# Side-chain choices in a minibinder against VapC

How can a small protein grip an exposed strand edge while covering the hydrophobic side chains beside it? This site on the bacterial tRNA(fMet)-specific endonuclease VapC presents both tasks, with charged residues bordering the nonpolar surface.

The target sequence is MRKLKVYLDTSVISHLLQEDVPEKMADTRQLWEMFKAGKYEVYLSTVTLEEIADCPEPKRSEFRKNLEQIKYTVLGITDEMETVAHKIIDMGILTNKSYDDCQHIAAAVVTECNCIISWNFKHIVNIKTIHGVRAITNLTGYKPIDILSPTVLLESEG

The starting binder is MRKYLIVQITLEDGILIFRDKDGNIVGEADLNNSSRPVLRLSKAFYQMFAKLFEKLGVDVVQAKD

The predicted pose of the binder on its target:
């Protein structure tokens, strides 16, 4: 069976160590075990790694060590991805203040990942963004993409 | 077809292996050493990733041209 290609924003990685939201942390750790087992093809981008690199120690090192536990692909941000990121802003889905989030979405769309997985409800996992991205994939001809929280992905395992 | 620069990163027996889209090894770092590991990257990947991985706390050198 073909593995789903899942793109992670930085929030998934940071919630491995988010003690103030223990239920989200537990779901994230359960998902991480599935990544270790090779259940999914895991994708990040250089935006993901740059956000980790901007974290203070000890979190930066802890996040890096957690990534070393799994197999993953890092996507560079191309001109095609920047074009899609600007469309997200131009259509009023997100603003320039959220450009990193636009880049996460664009990287996943352009590389035709099956899912974007995120805890970022404010900008990514919400109805406005879901419908806006669907409109973009329809207009541009990229494949449709699902936007899910880690909890939702875990429950699809049945 | 879409063209983008990809690196796949895996840990194999304590060695961090970087592969391009065709599966060629383009970088490696031996993490078994207790001192500071060094990531050795090919020229194209060094230019793209060296600053980023140094900021992540990994020393990076360019492999031969």
């Amino acid at each position: 069976m073909r593995k789903l290609k899942v793109y992670l924003d930085t929030s998934v990685i940071s919630h491995l160590l988010q003690e103030d939201v223990p239920e989200k942390m537990a779901d994230t750790r359960q998902l991480w075990e599935m990544f270790k087992a090779g259940k999914y093809e895991v994708y990040l981008s250089t935006v993901t790694l740059e956000e980790i690199a901007d974290c203070p120690e000890p979190k930066r090192s802890e996040f890096r060590k957690n990534l070393e536990q799994i197999k993953y692909t890092v996507l560079g941000i191309t001109d095609e991805m920047e074009t899609v990121a600007h469309k997200i802003i131009d259509m009023g889905i997100l603003t320039n203040k959220s450009y990193d989030d636009c880049q996460h979405i664009a990287a996943a769309v352009v590389t035709e990942c099956n899912c974007i997985i995120s805890w970022n409800f404010k900008h990514i996992v919400n109805i406005k963004t879901i419908h806006g991205v669907r409109a973009i994939t329809n207009l541009t001809g990229y494949k449709p993409i699902d936007i899910l929280s880690p909890t939702v992905l875990l429950e699809s395992e049945g | 077809m879409r063209k983008y620069l990809i690196v796949q990163i895996t840990l194999e027996d304590g060695i961090l292996i970087f592969r391009d889209k065709d599966g060629n090894i383009v970088g490696e770092a031996d993490l078994n050493n207790s001192s500071r590991p060094v990531l050795r990257l090919s020229k194209a990947f060094y230019q793209m990733f060296a600053k980023l991985f140094e900021k992540l706390g990994v020393d990076v050198v360019q492999a031969k041209d």

Every structure and outcome here is computed, and none is measured. Each mutant is compared with the template, meaning the best design up to that point.

## 1. L52->Y

On the binder's helix, L52 rests against target T46, L49 and E50. What does tyrosine do here?

Predicted affinity decreases sharply, and the template stays. The mutant cannot be placed reliably on the target, so any difficulty fitting the ring into this version of the binder is conjecture.

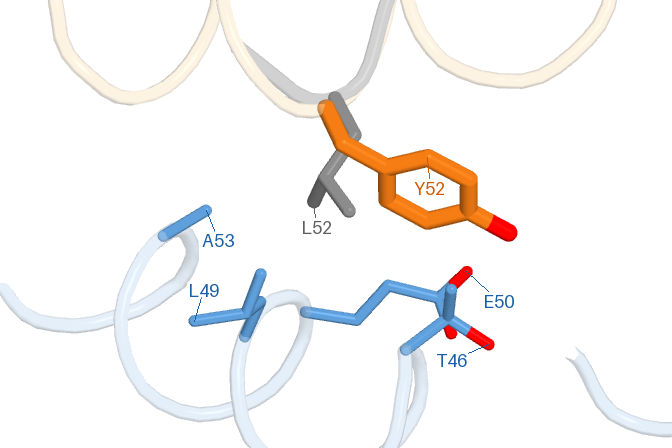
L52->Y laid onto the earlier design's pose, with the old side chain gray, the new one orange and target T46, L49, E50 and A53 blue. The close-ups each come from a single predicted structure, whose polar contacts are dashed; the text counts only contacts that most of the models share.

## 2. I6->A

The binder's strand residue I6 touches target T73 and L75. What follows from trimming it to alanine?

Predicted affinity increases, and this mutant becomes the template. A6 retains only L75, and binder V7 stops packing against target V74. Less bulk may let the paired strands settle more comfortably, though the contacts alone do not explain the gain.

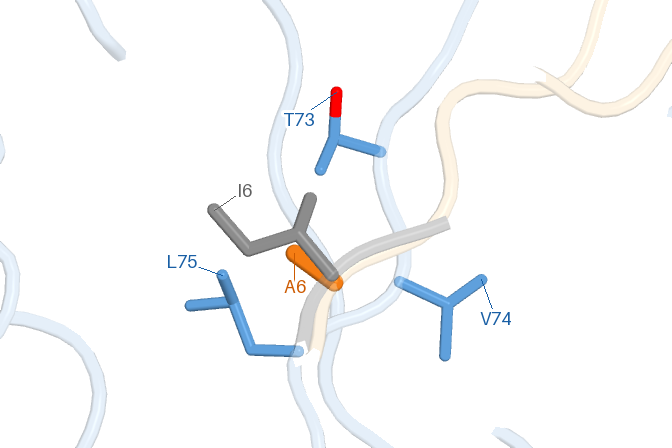
I6->A beside target T73, V74 and L75.

## 3. R2->K

Binder loop residue R2 forms a salt bridge with target E80, hydrogen-bonds to the V110 backbone and touches V110 and Y142. How does lysine compare?

Predicted affinity is about the same, and R2 stays. K2 has no lasting target contact, suggesting that the arginine's interactions contribute little overall.

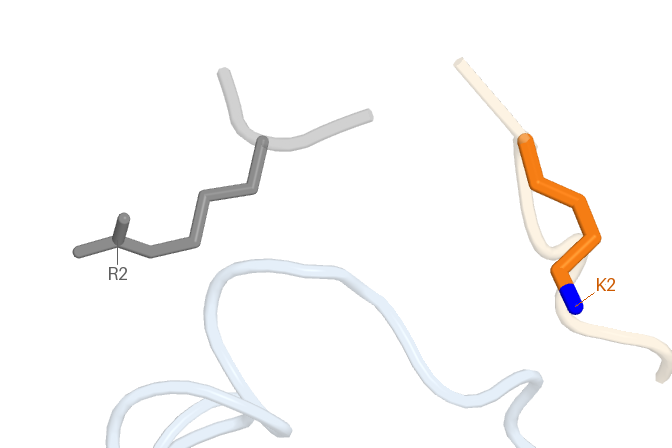
R2->K, with the old binder laid onto the new pose and no target residue close enough to draw.

## 4. V58->G

V58, in the loop after the binder's helix, only grazes target R64. What happens without its side chain?

Predicted affinity decreases, so valine remains. G58 makes no steady contact. Binder I9 and M48 gain packing, but L52, K55 and L56 lose interactions with target T46, A53 and R64, respectively. Glycine's flexibility may loosen the end of the helix.

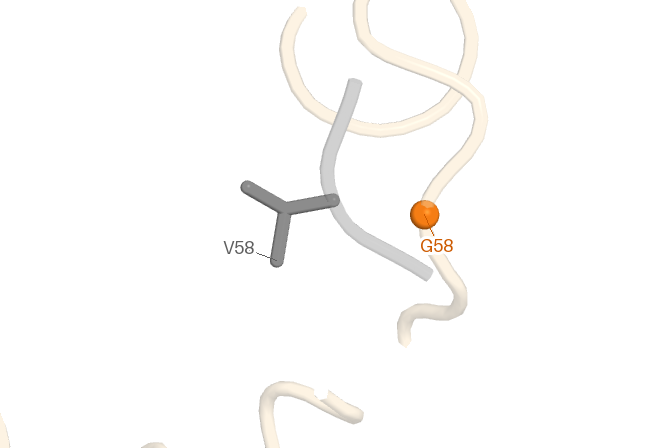
V58->G, with the old binder laid onto the new pose and no target residue within drawing range.

## 5. V7->Y

The binder's V7 pairs its strand backbone with that of target V74. How does tyrosine fare?

A large decrease in predicted affinity leaves the template unchanged. Y7 keeps the hydrogen bond and adds packing against V74, so lost contacts are no explanation. The ring may be too bulky for a space suited to valine.

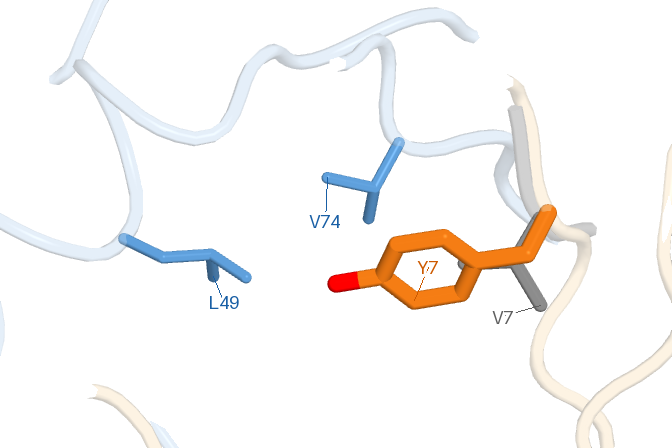
V7->Y near target L49 and V74.

## 6. L11->H

Further along the binder's strand, L11 brushes target E68. What is the effect of histidine?

Predicted affinity decreases, and leucine is kept. H11 meets E68 just as lightly, leaving the cause unclear. A more polar side chain might support the binder's own fold less well.

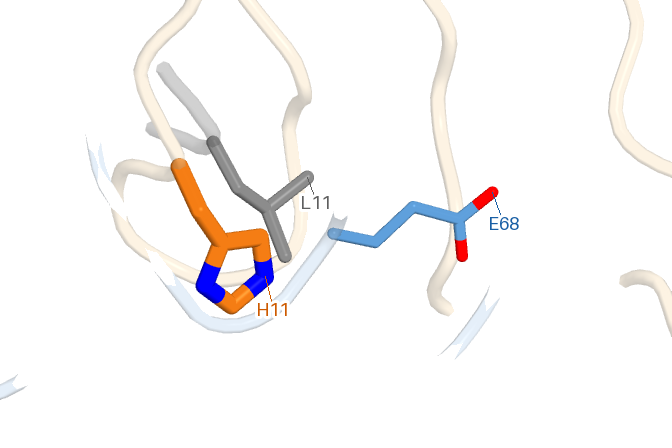
L11->H next to target E68.

## 7. Q8->N

Binder strand residue Q8 lies against target K71. What if its amide sits on a shorter arm?

The mutant's predicted affinity decreases, so Q8 stays. N8 hydrogen-bonds to target T73 instead, while binder R2 loses target E80 and Y142. Glutamine's reach along K71 seems more useful than the new bond.

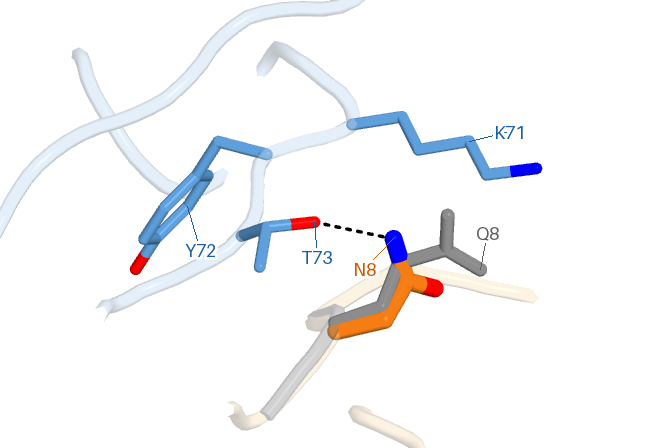
Q8->N with target K71, Y72 and T73.

## 8. Y4->F

Y4, in the binder's opening loop, contacts target L75 and T111. Does its hydroxyl matter?

Predicted affinity hardly moves, and the template keeps tyrosine. F4 holds both partners, suggesting that the ring does the work. Binder R2 loses target E80 and Y142, and binder F49 loses target V74, without evident cost.

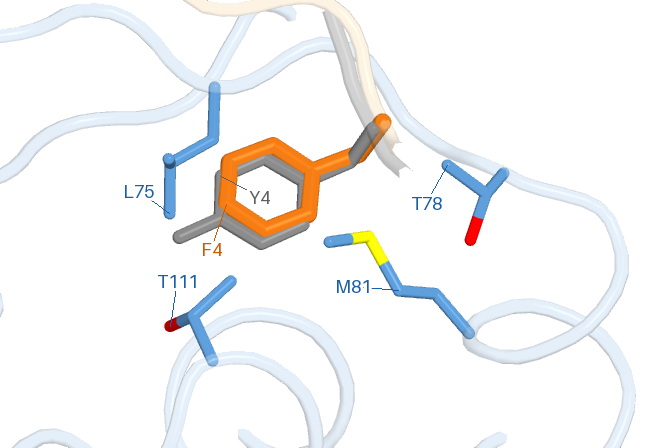
Y4->F among target L75, T78, M81 and T111.

## 9. L52->Y

Binder L52 still meets target T46, L49 and E50. What does tyrosine do in the current template?

Predicted affinity increases, and Y52 is carried forward. It keeps the same partners, while binder Y4 gains target M81 and binder F49 gains L75 and G76. The salt bridge from binder K55 to target D54 disappears.

The broad ring may cover the target helix better. Only I6->A separates this mutant from the first, so the effect of tyrosine depends on position 6, perhaps because alanine lets the binder shift to accommodate it.

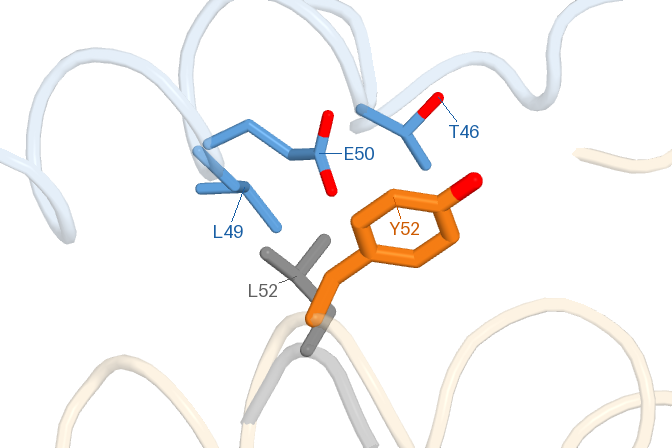
L52->Y with target T46, L49 and E50.

## 10. K3->S

Binder loop residue K3 makes glancing contact with target T78. What changes with small, neutral serine?

Predicted affinity holds level, and K3 remains. S3 likewise only skims T78, so neither length nor charge appears important here.

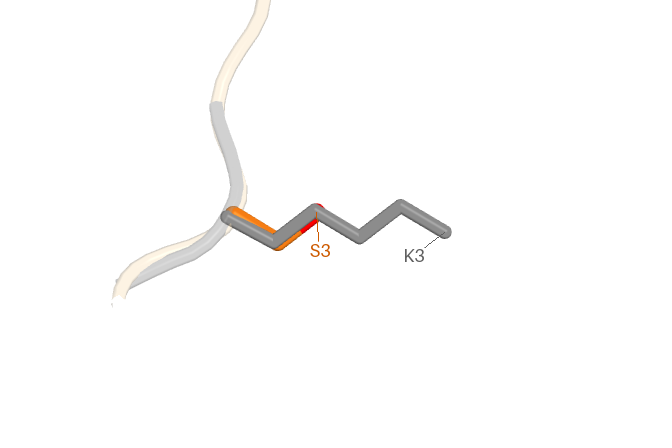
K3->S, with no target residue near enough to draw.

## 11. F49->R

From the binder's helix, F49 reaches target T46, V74, L75 and G76. How does arginine behave there?

Predicted affinity decreases steeply, and the substitution is dropped. No dependable bound arrangement emerges. A plausible reason is the cost of burying a charge against an uncharged, largely nonpolar patch.

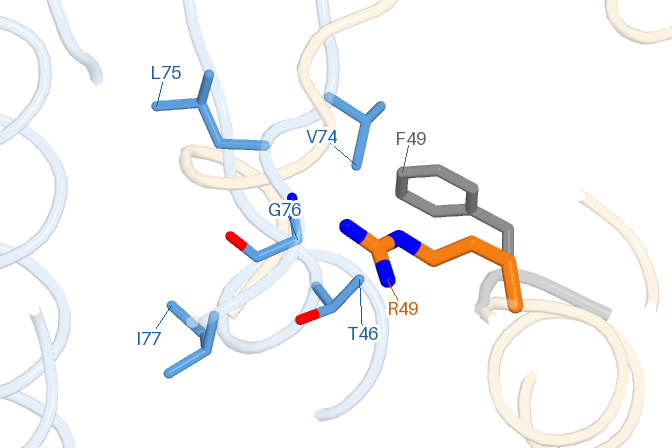
F49->R laid onto the earlier design's pose, with target T46, V74, L75, G76 and I77.

## 12. R2->K

In this template, binder R2 forms a salt bridge with target E80 and leans on Y142. What does lysine do now?

There is no appreciable change in predicted affinity, so arginine stays. K2 scarcely reaches E80, binder A6 gains contact with target L75, and binder Y4 loses M81. Both lysine mutants suggest that the salt bridge is dispensable.

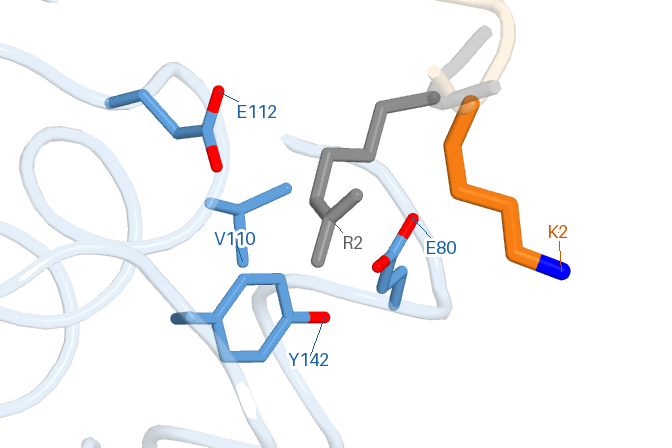
R2->K with target E80, V110, E112 and Y142.

## 13. I9->V

Binder strand residue I9 engages target Y72 through packing and a backbone hydrogen bond. What comes of removing a carbon?

Predicted affinity is essentially unchanged, and I9 remains. V9 preserves both interactions, probably because it shares the beta-carbon branching that suits isoleucine to strands.

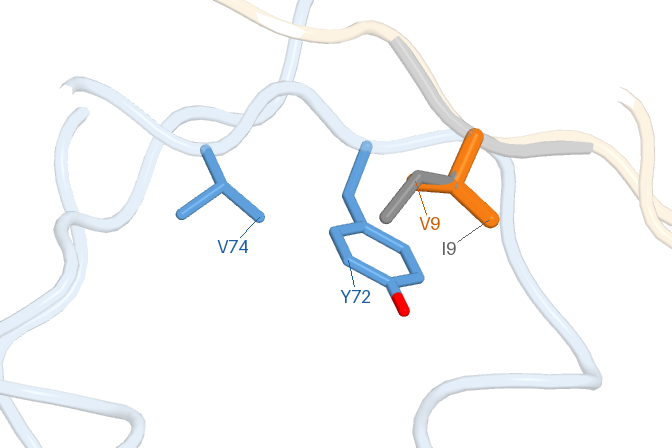
I9->V beside target Y72 and V74.

## 14. F49->S

The ring of binder F49 covers target T46, V74, L75 and G76. What happens with serine in its place?

The decrease in predicted affinity is large, and the template stands. S49 makes no persistent contact, and binder Y4 trades target L75, M81 and T111 for T78, while binder V58 gains R64. Removing the nonpolar bulk probably leaves a gap and shifts the binder.

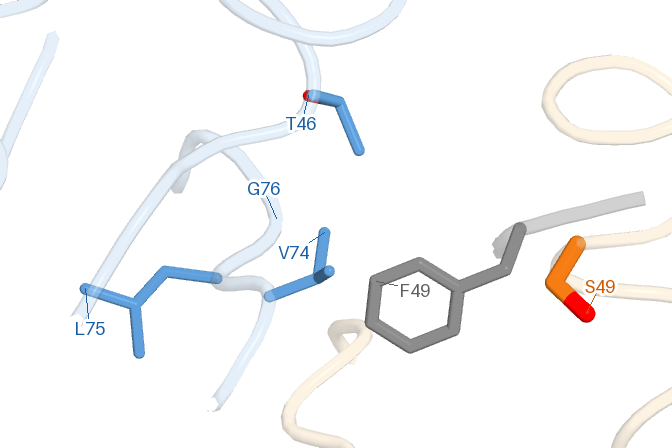
F49->S with target T46, V74, L75 and G76.

## 15. I9->L

Binder I9 pairs with and rests against target Y72. How does its isomer leucine compare?

Predicted affinity decreases greatly, so isoleucine stays. L9 keeps both interactions, and binder Y4 loses target M81, which seems too little to explain the result. Since valine is tolerated, branching at the beta carbon probably matters more than volume.

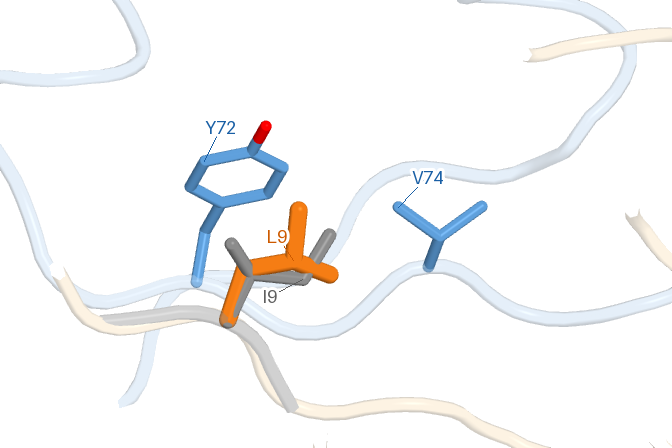
I9->L beside target Y72 and V74.

## 16. G57->Q

Just past the binder's helix, G57 lightly touches target R64. What does adding a glutamine side chain do?

Predicted affinity decreases sharply, and glycine is retained. Q57 hydrogen-bonds to target E57, but binder L56 loses target I52. Glycine allows backbone angles that strain other residues, and this turn may need them.

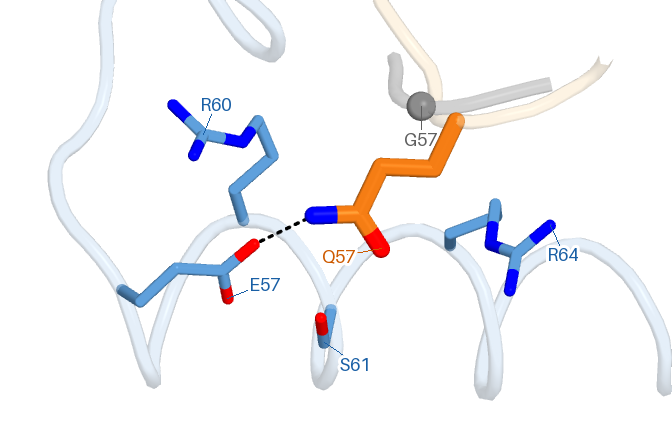
Binder G57->Q near target E57, R60, S61 and R64.

## 17. F49->L

Binder F49 sits against target T46, V74, L75 and G76. What results from exchanging its ring for leucine?

Predicted affinity increases, making this mutant the template. Binder L49 only brushes target T46, L49 and V74, but its neighbour M48 gains target T46, V74 and L75. Meanwhile binder F53 loses target L49, binder L56 loses I52, and binder K55 loses a salt bridge to E50.

Leucine may make room for the methionine while keeping the patch nonpolar, as arginine and serine cannot.

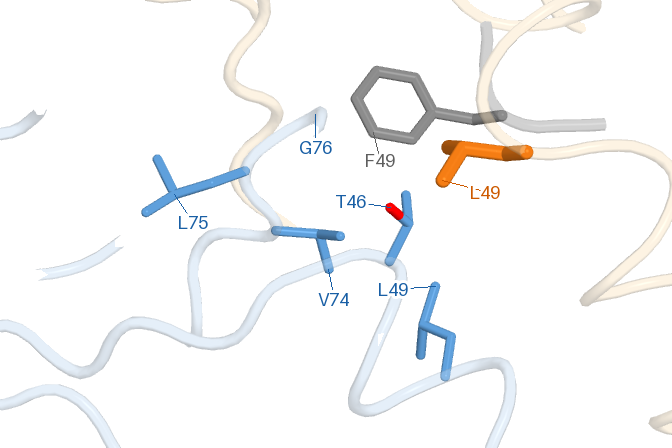
Binder F49->L with target T46, L49, V74, L75 and G76.

## What does this target want from a binder?

The best design carries I6->A/F49->L/L52->Y, and its predicted affinity is far above that of the start.

Its sequence is MRKYLAVQITLEDGILIFRDKDGNIVGEADLNNSSRPVLRLSKAFYQMLAKYFEKLGVDVVQAKD

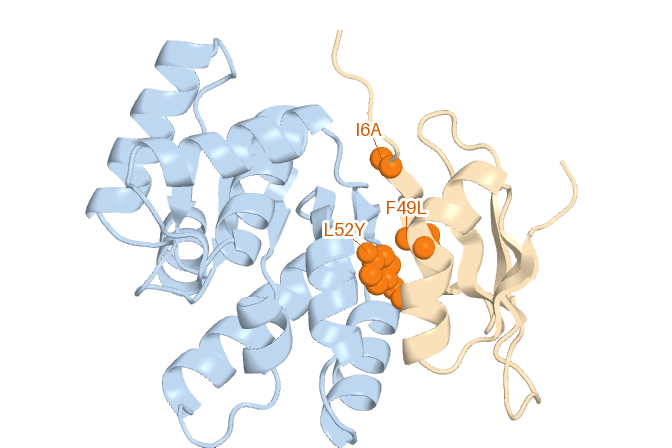
The final complex, with the target pale blue, the binder pale orange and side chains that differ from the start as orange spheres.

The predictions favor backbone pairing of binder L5, V7 and I9 with target G76, V74 and Y72, respectively. Along the binder's strand they prefer small alanine at 6, compact valine at 7, glutamine at 8 to reach target K71, and a beta-branched residue at 9. An aromatic ring at binder position 4 covers target L75 and T111, while positions 2 and 3 tolerate the substitutions tried.

On the binder's helix, they favor a medium-sized nonpolar residue at 49, beside an M48 that spans target T46 and V74 through G76. Tyrosine at binder position 52 suits target T46, L49 and E50 when alanine occupies position 6. Binder K55 and L56 complete the interface at target A53, D54, R60 and R64.

In the binder, the predictions argue against charged or small polar residues at 49, tyrosine at 7, asparagine at 8 and leucine at 9. They also favor keeping L11, G57 and V58, even though these hardly contact the target.